# Reshaping a nanobody against a BolA family regulator

The target is a BolA family transcriptional regulator from a Rhodobiaceae bacterium.

Target sequence: MTQVCQIIEQKLRDTYTPQYLHISDESHLHAGHSGARPEGETHFRVHMVAALFDAMNRIDRQRHVLDCLADELQGPVHALALKLQSPKEAEKT

Starting nanobody, numbered sequentially along the chain: QVQLQESGGGLVQPGGSLRLSCAASGSISSFYSLGWYRQPPGKQREWVATIDSSGRTYYADSVKGRFAISRDNAKNTVYLQMNDLKPEDTAVYYCNAQGSRRGSWGQGTQVTVSS

The predicted pose of the binder on its target:
Amino acid sequence: MTQVCQIIEQKLRDTYTPQYLHISDESHLHAGHSGARPEGETHFRVHMVAALFDAMNRIDRQRHVLDCLADELQGPVHALALKLQSPKEAEKT
Amino acid sequence: QVQLQESGGGLVQPGGSLRLSCAASGSISSFYSLGWYRQPPGKQREWVATIDSSGRTYYADSVKGRFAISRDNAKNTVYLQMNDLKPEDTAVYYCNAQGSRRGSWGQGTQVTVSS
């Protein structure tokens, strides 16, 4: 059984070389009942800080990440909540 | 999906130069992000350089001032000029294109910097 979170993390680290990356599996918040379905690893929250994002507006950042994770989104992942920042933006926060 | 093919890798002495090419099977003018990545021996792949659709370029700190990314839309090719090469630049170099429904990666070309 592959761990979808590990696949997402590896792809994001390979593509963005992030200075910060936090991925949380929020599937339990959306399942609604216990033990009923094998839908674990379907809802993720991603916070990523990467220098590459200095080259992109917010829409392009989202598009880039969605392209990166297209296979997972066409498969087990139903939803991604994305917080995508450049290092400069993260320092000012 | 656009197919990408890297070339231009090889063995080079420290201080030397190489120019990598990434030939695309289709038009690259619509991609909003074209980039070079590398995977050093025993390490994770890391970002090296990006050129956007407007021609603006970005570099990882470890290569600034030594590497230059460029594109030739008429030839559907992305380049990485690598100058003042160091042993730590040894890696498999990959080309990446984003701007379709799926991002595309090349198969990689080996660059070895050794005396």

Every structure and outcome here is a computational prediction, and none comes from an experiment.

## S29F, S30I, S33L and Y58V

Q: What do S29F, S30I and S33L in the binder's CDR1 loop do alongside Y58V in CDR2?

A: The variant scores above the starting design and becomes the incumbent, carrying all four replacements forward. Binder position 33 trades a hydrogen bond and packing with target H64 for contact with target M56, a natural hydrophobic partner for leucine. Binder V58 rests against target D54 and A55, where tyrosine meets only A55, and binder Q44 gains a hydrogen bond to target D14. Positions 29 and 30 make no lasting contact before or after, but no replacement can be credited alone.

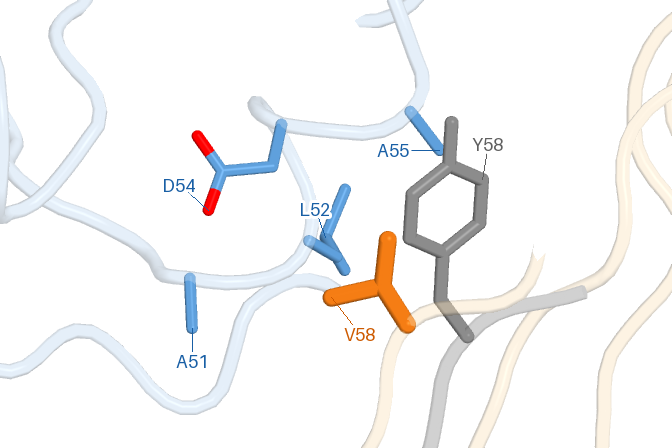
Y58V, with the old side chain in gray, the new one in orange and target A51, L52, D54 and A55 in blue. The close-ups each come from a single predicted structure, whose polar contacts are dashed; the discussion ignores those that don't recur across predictions.

## F29S, Y32R, V58Y and Q98H

Q: What happens when the reversions F29S and V58Y join Y32R in CDR1 and Q98H in CDR3?

A: The modelled interaction gets weaker, so the incumbent stays. Binder Y32 lies against target D60, R63 and H64, whereas R32 meets target D67 in a shifted pose. Binder position 98 moves from target H64 to T15 and C68, and the restored tyrosine sits on target A55 and M56. Binder Q44 loses its hydrogen bond, possibly a cost of the shift.

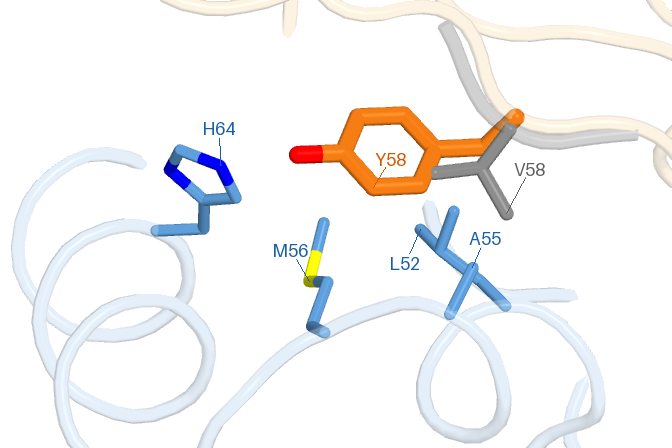
V58Y near target L52, A55, M56 and H64, with the old binder laid onto the new pose.

## D52T, R56S, V58F and S100T

Q: How do D52T, R56S and V58F in CDR2 fare with S100T in CDR3?

A: They score far below the incumbent. In the incumbent, binder R56 hydrogen-bonds to the backbone of target D54, and binder V58 fits against that residue too. Serine may be too short and phenylalanine too bulky for those roles, but the variant cannot be placed reliably enough to tell.

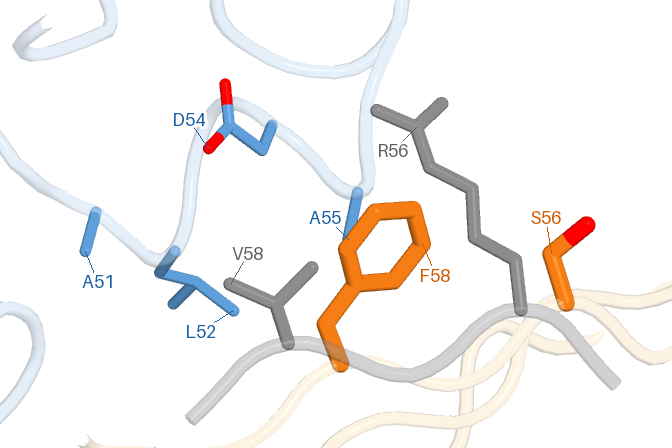
V58F and R56S with target A51, L52, D54 and A55.

## D52T

Q: What does D52T do alone?

A: This variant is predicted to bind far more tightly and becomes the incumbent. Either side chain only grazes target A55, while nearby binder T50 gains packing against target L52. Removing a negative charge may help beside a target stretch that includes acidic D54 and D60. The previous loss therefore seems to involve the accompanying replacements.

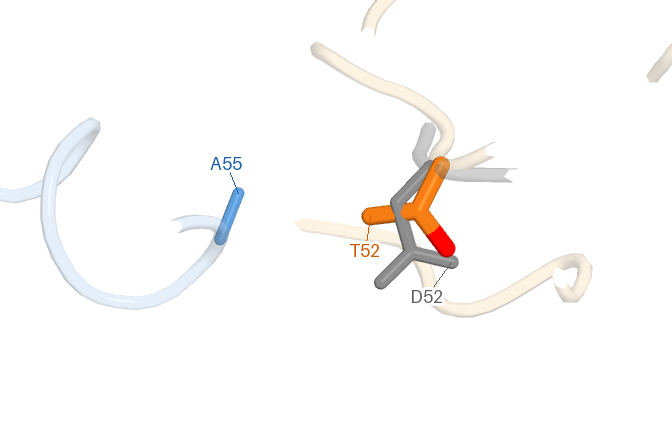
D52T beside target A55.

## Y32F, L33I, T50I and R102E

Q: What follows from Y32F, L33I, T50I and R102E, spread over all three loops?

A: Predicted binding is much weaker, and the pose shifts. Binder R102 has a backbone hydrogen bond to target D67 and a salt bridge to target D71. Glutamate keeps neither, plausibly because like charges repel. Binder F32 also loses the tyrosine's contacts, although I33 and I50 still reach target M56 and L52, respectively.

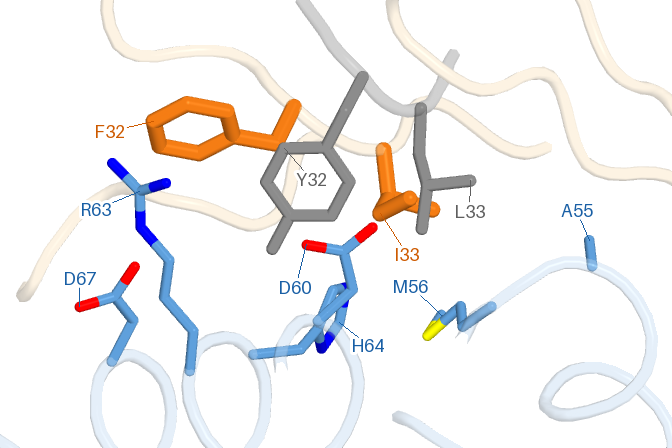
L33I and Y32F with target M56, D60, R63 and H64.

## L33A, S100N, R101L and R102S

Q: How does L33A combine with S100N, R101L and R102S in CDR3?

A: The combination scores far below the incumbent and yields no trustworthy pose. It shortens the side chain that meets target M56 and removes two binder arginines near target D67. Lost packing and lost charge attraction are both possible causes.

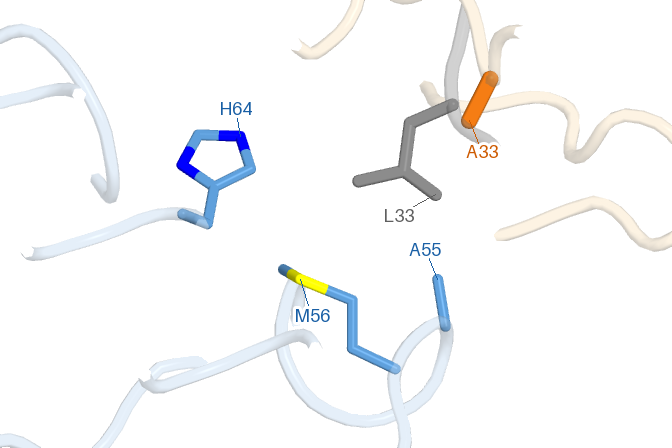
L33A laid onto the earlier pose, near target A55, M56 and H64.

## Y32F, T50G, V58F and R101L

Q: What about Y32F, T50G, V58F and R101L?

A: The modelled interaction gets far weaker, with the binder's placement uncertain. Glycine has no side chain to replace binder T50 against target L52, and phenylalanine at binder position 58 may crowd target D54 and A55. Neither effect is isolated here.

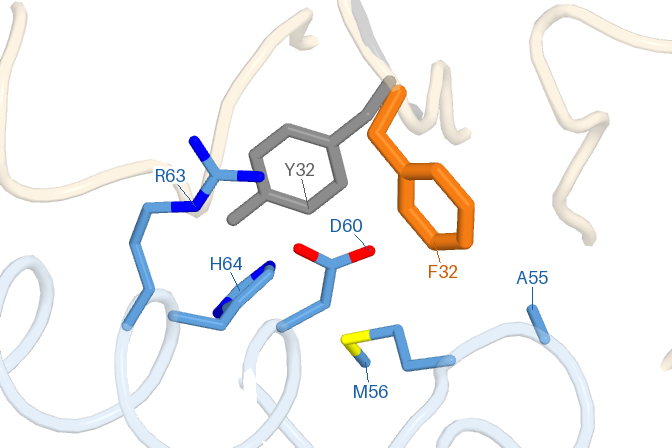
Y32F laid onto the earlier pose, near target D60, R63 and H64.

## T57E and S100R

Q: Where do T57E in CDR2 and S100R in CDR3 leave the design?

A: It scores far below the incumbent. Binder position 57 has no steady contact either way, and R100 loses the serine's faint touch on target R63. Binder Y32 also comes away from target R63 and H64. An arginine introduced near another arginine may unsettle this patch, though the added glutamate could contribute.

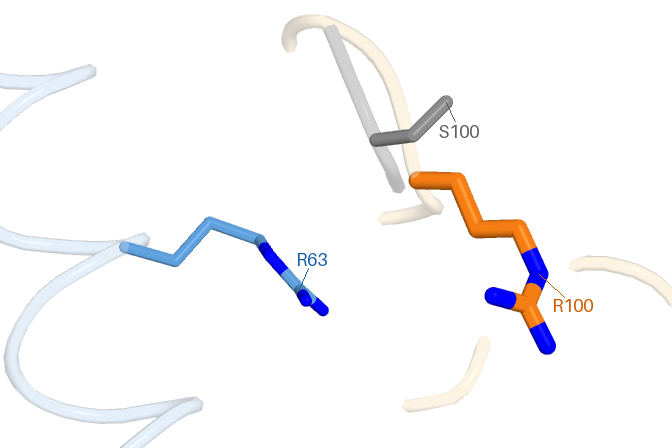
S100R with target R63.

## Y32F and Q98N

Q: What is the effect of two conservative replacements, Y32F and Q98N?

A: The pair is predicted to bind much more weakly. Binder F32 loses contact with target D60, R63 and H64, while position 98 swaps packing for a backbone hydrogen bond to target H64. CDR3 gains polar contacts with target D67, but binder R101 approaches the similarly charged target K11. Framework residues Q44 and R45 also lose their hydrogen bonds to target D14, so small chemical changes can have distant effects.

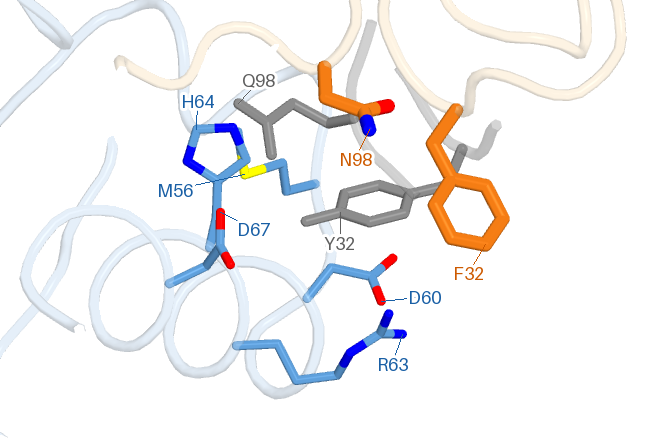
Y32F and Q98N with target D60, R63, H64 and D67.

## R56Y, Q98N, S100R and R102N

Q: How does the binder respond to R56Y, Q98N, S100R and R102N?

A: Its modelled interaction becomes much weaker, and no dependable pose emerges. The incumbent's R56 hydrogen-bonds to the backbone of target D54 and A55, which a rigid tyrosine may struggle to reproduce. R102N also removes the charge that pairs with target D71.

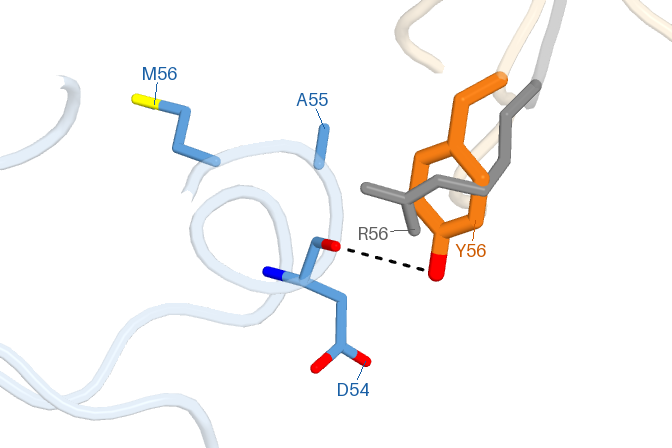
R56Y with target D54, A55 and M56.

## Y32H, R56N, R102V and G103R

Q: What comes of Y32H, R56N, R102V and G103R?

A: This variant scores far below the incumbent. Binder H32 retains only target H64, and N56 merely brushes target A55, perhaps lacking arginine's reach. In CDR3, V102 loses target D67 and D71, while position 103 exchanges a backbone hydrogen bond to target D67 for a hydrogen bond to target T15.

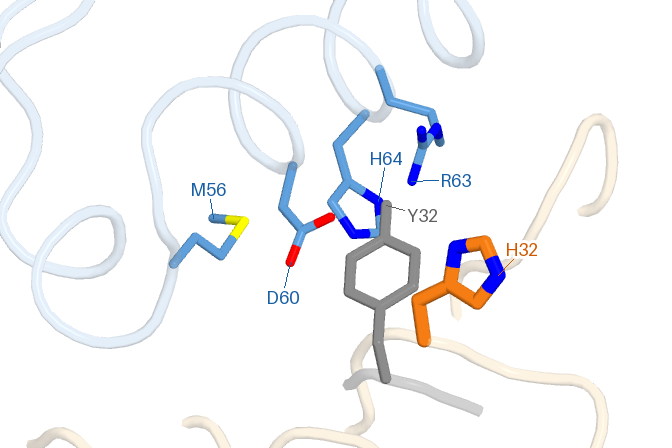
Y32H with target M56, D60, R63 and H64.

## L33W and S100Y

Q: What do the aromatic replacements L33W and S100Y bring?

A: They make the modelled interaction far weaker. Binder W33 spreads beyond target M56 to A55 and D60, but its neighbour Y32 loses target D60, R63 and H64. Binder Y100 finds no steady partner. The tryptophan may gain its contacts by displacing the adjacent ring.

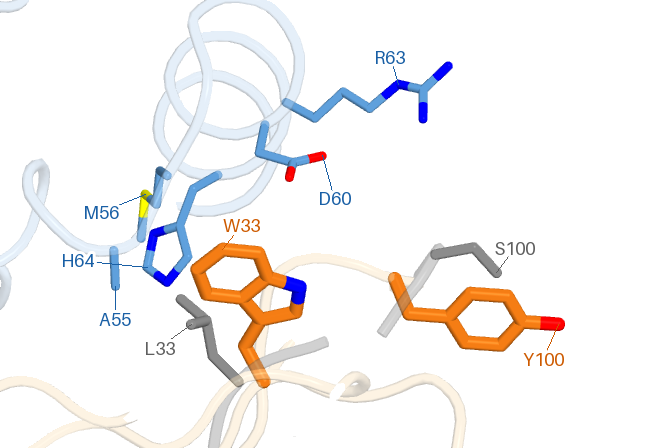
L33W and S100Y with target A55, M56, D60, R63 and H64.

## Q98H and R102G

Q: How do Q98H and R102G fare together in CDR3?

A: The variant is predicted to bind more tightly, and both replacements enter the incumbent. Binder H98 keeps the glutamine's contact with target H64 and adds packing and a hydrogen bond with target D67. G102 gives up the arginine's hydrogen bond and salt bridge, and binder Y32 leaves target H64. Histidine's ability to both pack and hydrogen-bond may compensate, though context matters, since Q98H also appears in an earlier, lower-scoring variant.

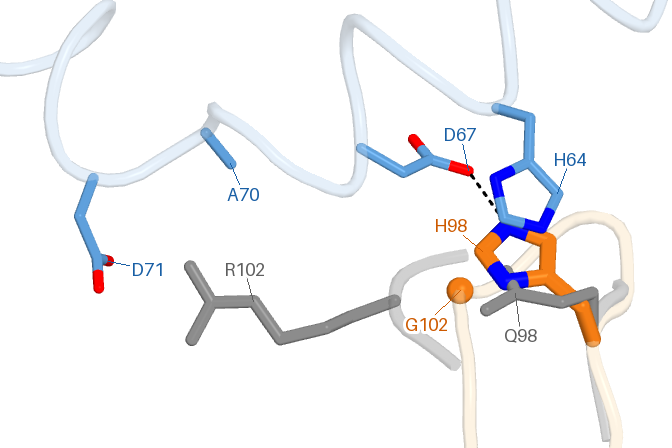
Q98H and R102G with target H64, D67, A70 and D71.

## S54G

Q: What does S54G do in CDR2?

A: It scores below the incumbent and is not kept. Neither residue at binder position 54 touches the target steadily, so the contacts do not explain the result.

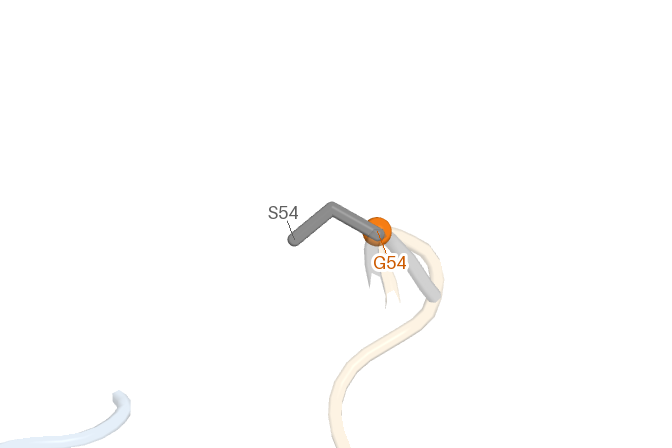
S54G, with no target residue close enough to be drawn.

## Y32H, T52Y, R56H and V58L

Q: What happens with Y32H plus T52Y, R56H and V58L in CDR2?

A: Binding is predicted to be far weaker, in a different pose. CDR2 leaves target D54 and A55: binder Y52 hydrogen-bonds to the backbone of target D60, L58 meets target M56 and D60, and H56 makes only glancing contact. Binder H32 moves to target D67 and A70. These new contacts apparently fail to replace the old fit.

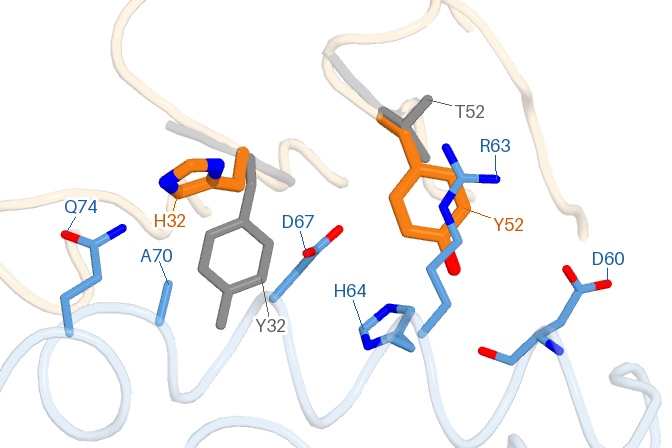
Y32H and T52Y near target D60, R63, H64, D67 and A70, with the old binder laid onto the new pose.

## G102N

Q: What does G102N change in CDR3?

A: The variant scores far below the incumbent. Both residues just skim target D67, yet binder R45 loses its hydrogen bond to the backbone of target D14. Asparagine may favor a different loop shape. Size alone seems an unlikely cause, because earlier incumbents carry arginine here.

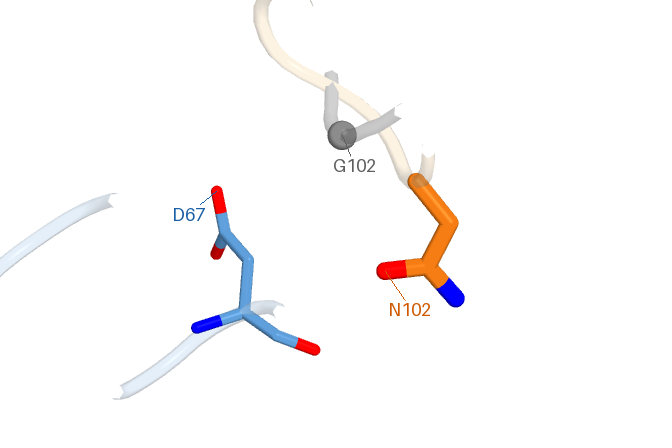
G102N beside target D67.

## The resulting design

The best design carries S29F, S30I, S33L, D52T, Y58V, Q98H and R102G. It scores far above the start, with moderate confidence in its predicted interface.

Final sequence: QVQLQESGGGLVQPGGSLRLSCAASGSIFIFYLLGWYRQPPGKQREWVATITSSGRTVYADSVKGRFAISRDNAKNTVYLQMNDLKPEDTAVYYCNAHGSRGGSWGQGTQVTVSS

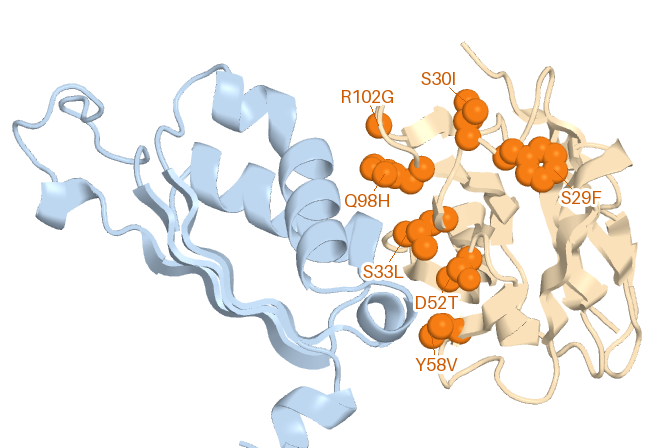
The whole complex, with the target in pale blue, the binder in pale orange and side chains that differ from the start as orange spheres.

## What this target wants from a binder

Around target L52 to M56, the predictions favor modest, uncharged binder side chains: L33, T50, T52 and V58. Binder R56 adds a long hydrogen-bond donor for the target backbone. Threonine over aspartate at position 52 is the only gain isolated to one replacement.

On the target helix spanning D60 to D67, they favor binder Y32 and H98, with glycine at 102. The binder's framework also contributes, with Y37, Q44, R45 and W47 holding target R13, D14, T15 and T17 through hydrogen bonds and packing.

The predictions argue directly against S54G and G102N in the binder. They also disfavor replacing Y32, R56 or S100 and enlarging L33 or V58, although that evidence comes only from combined replacements.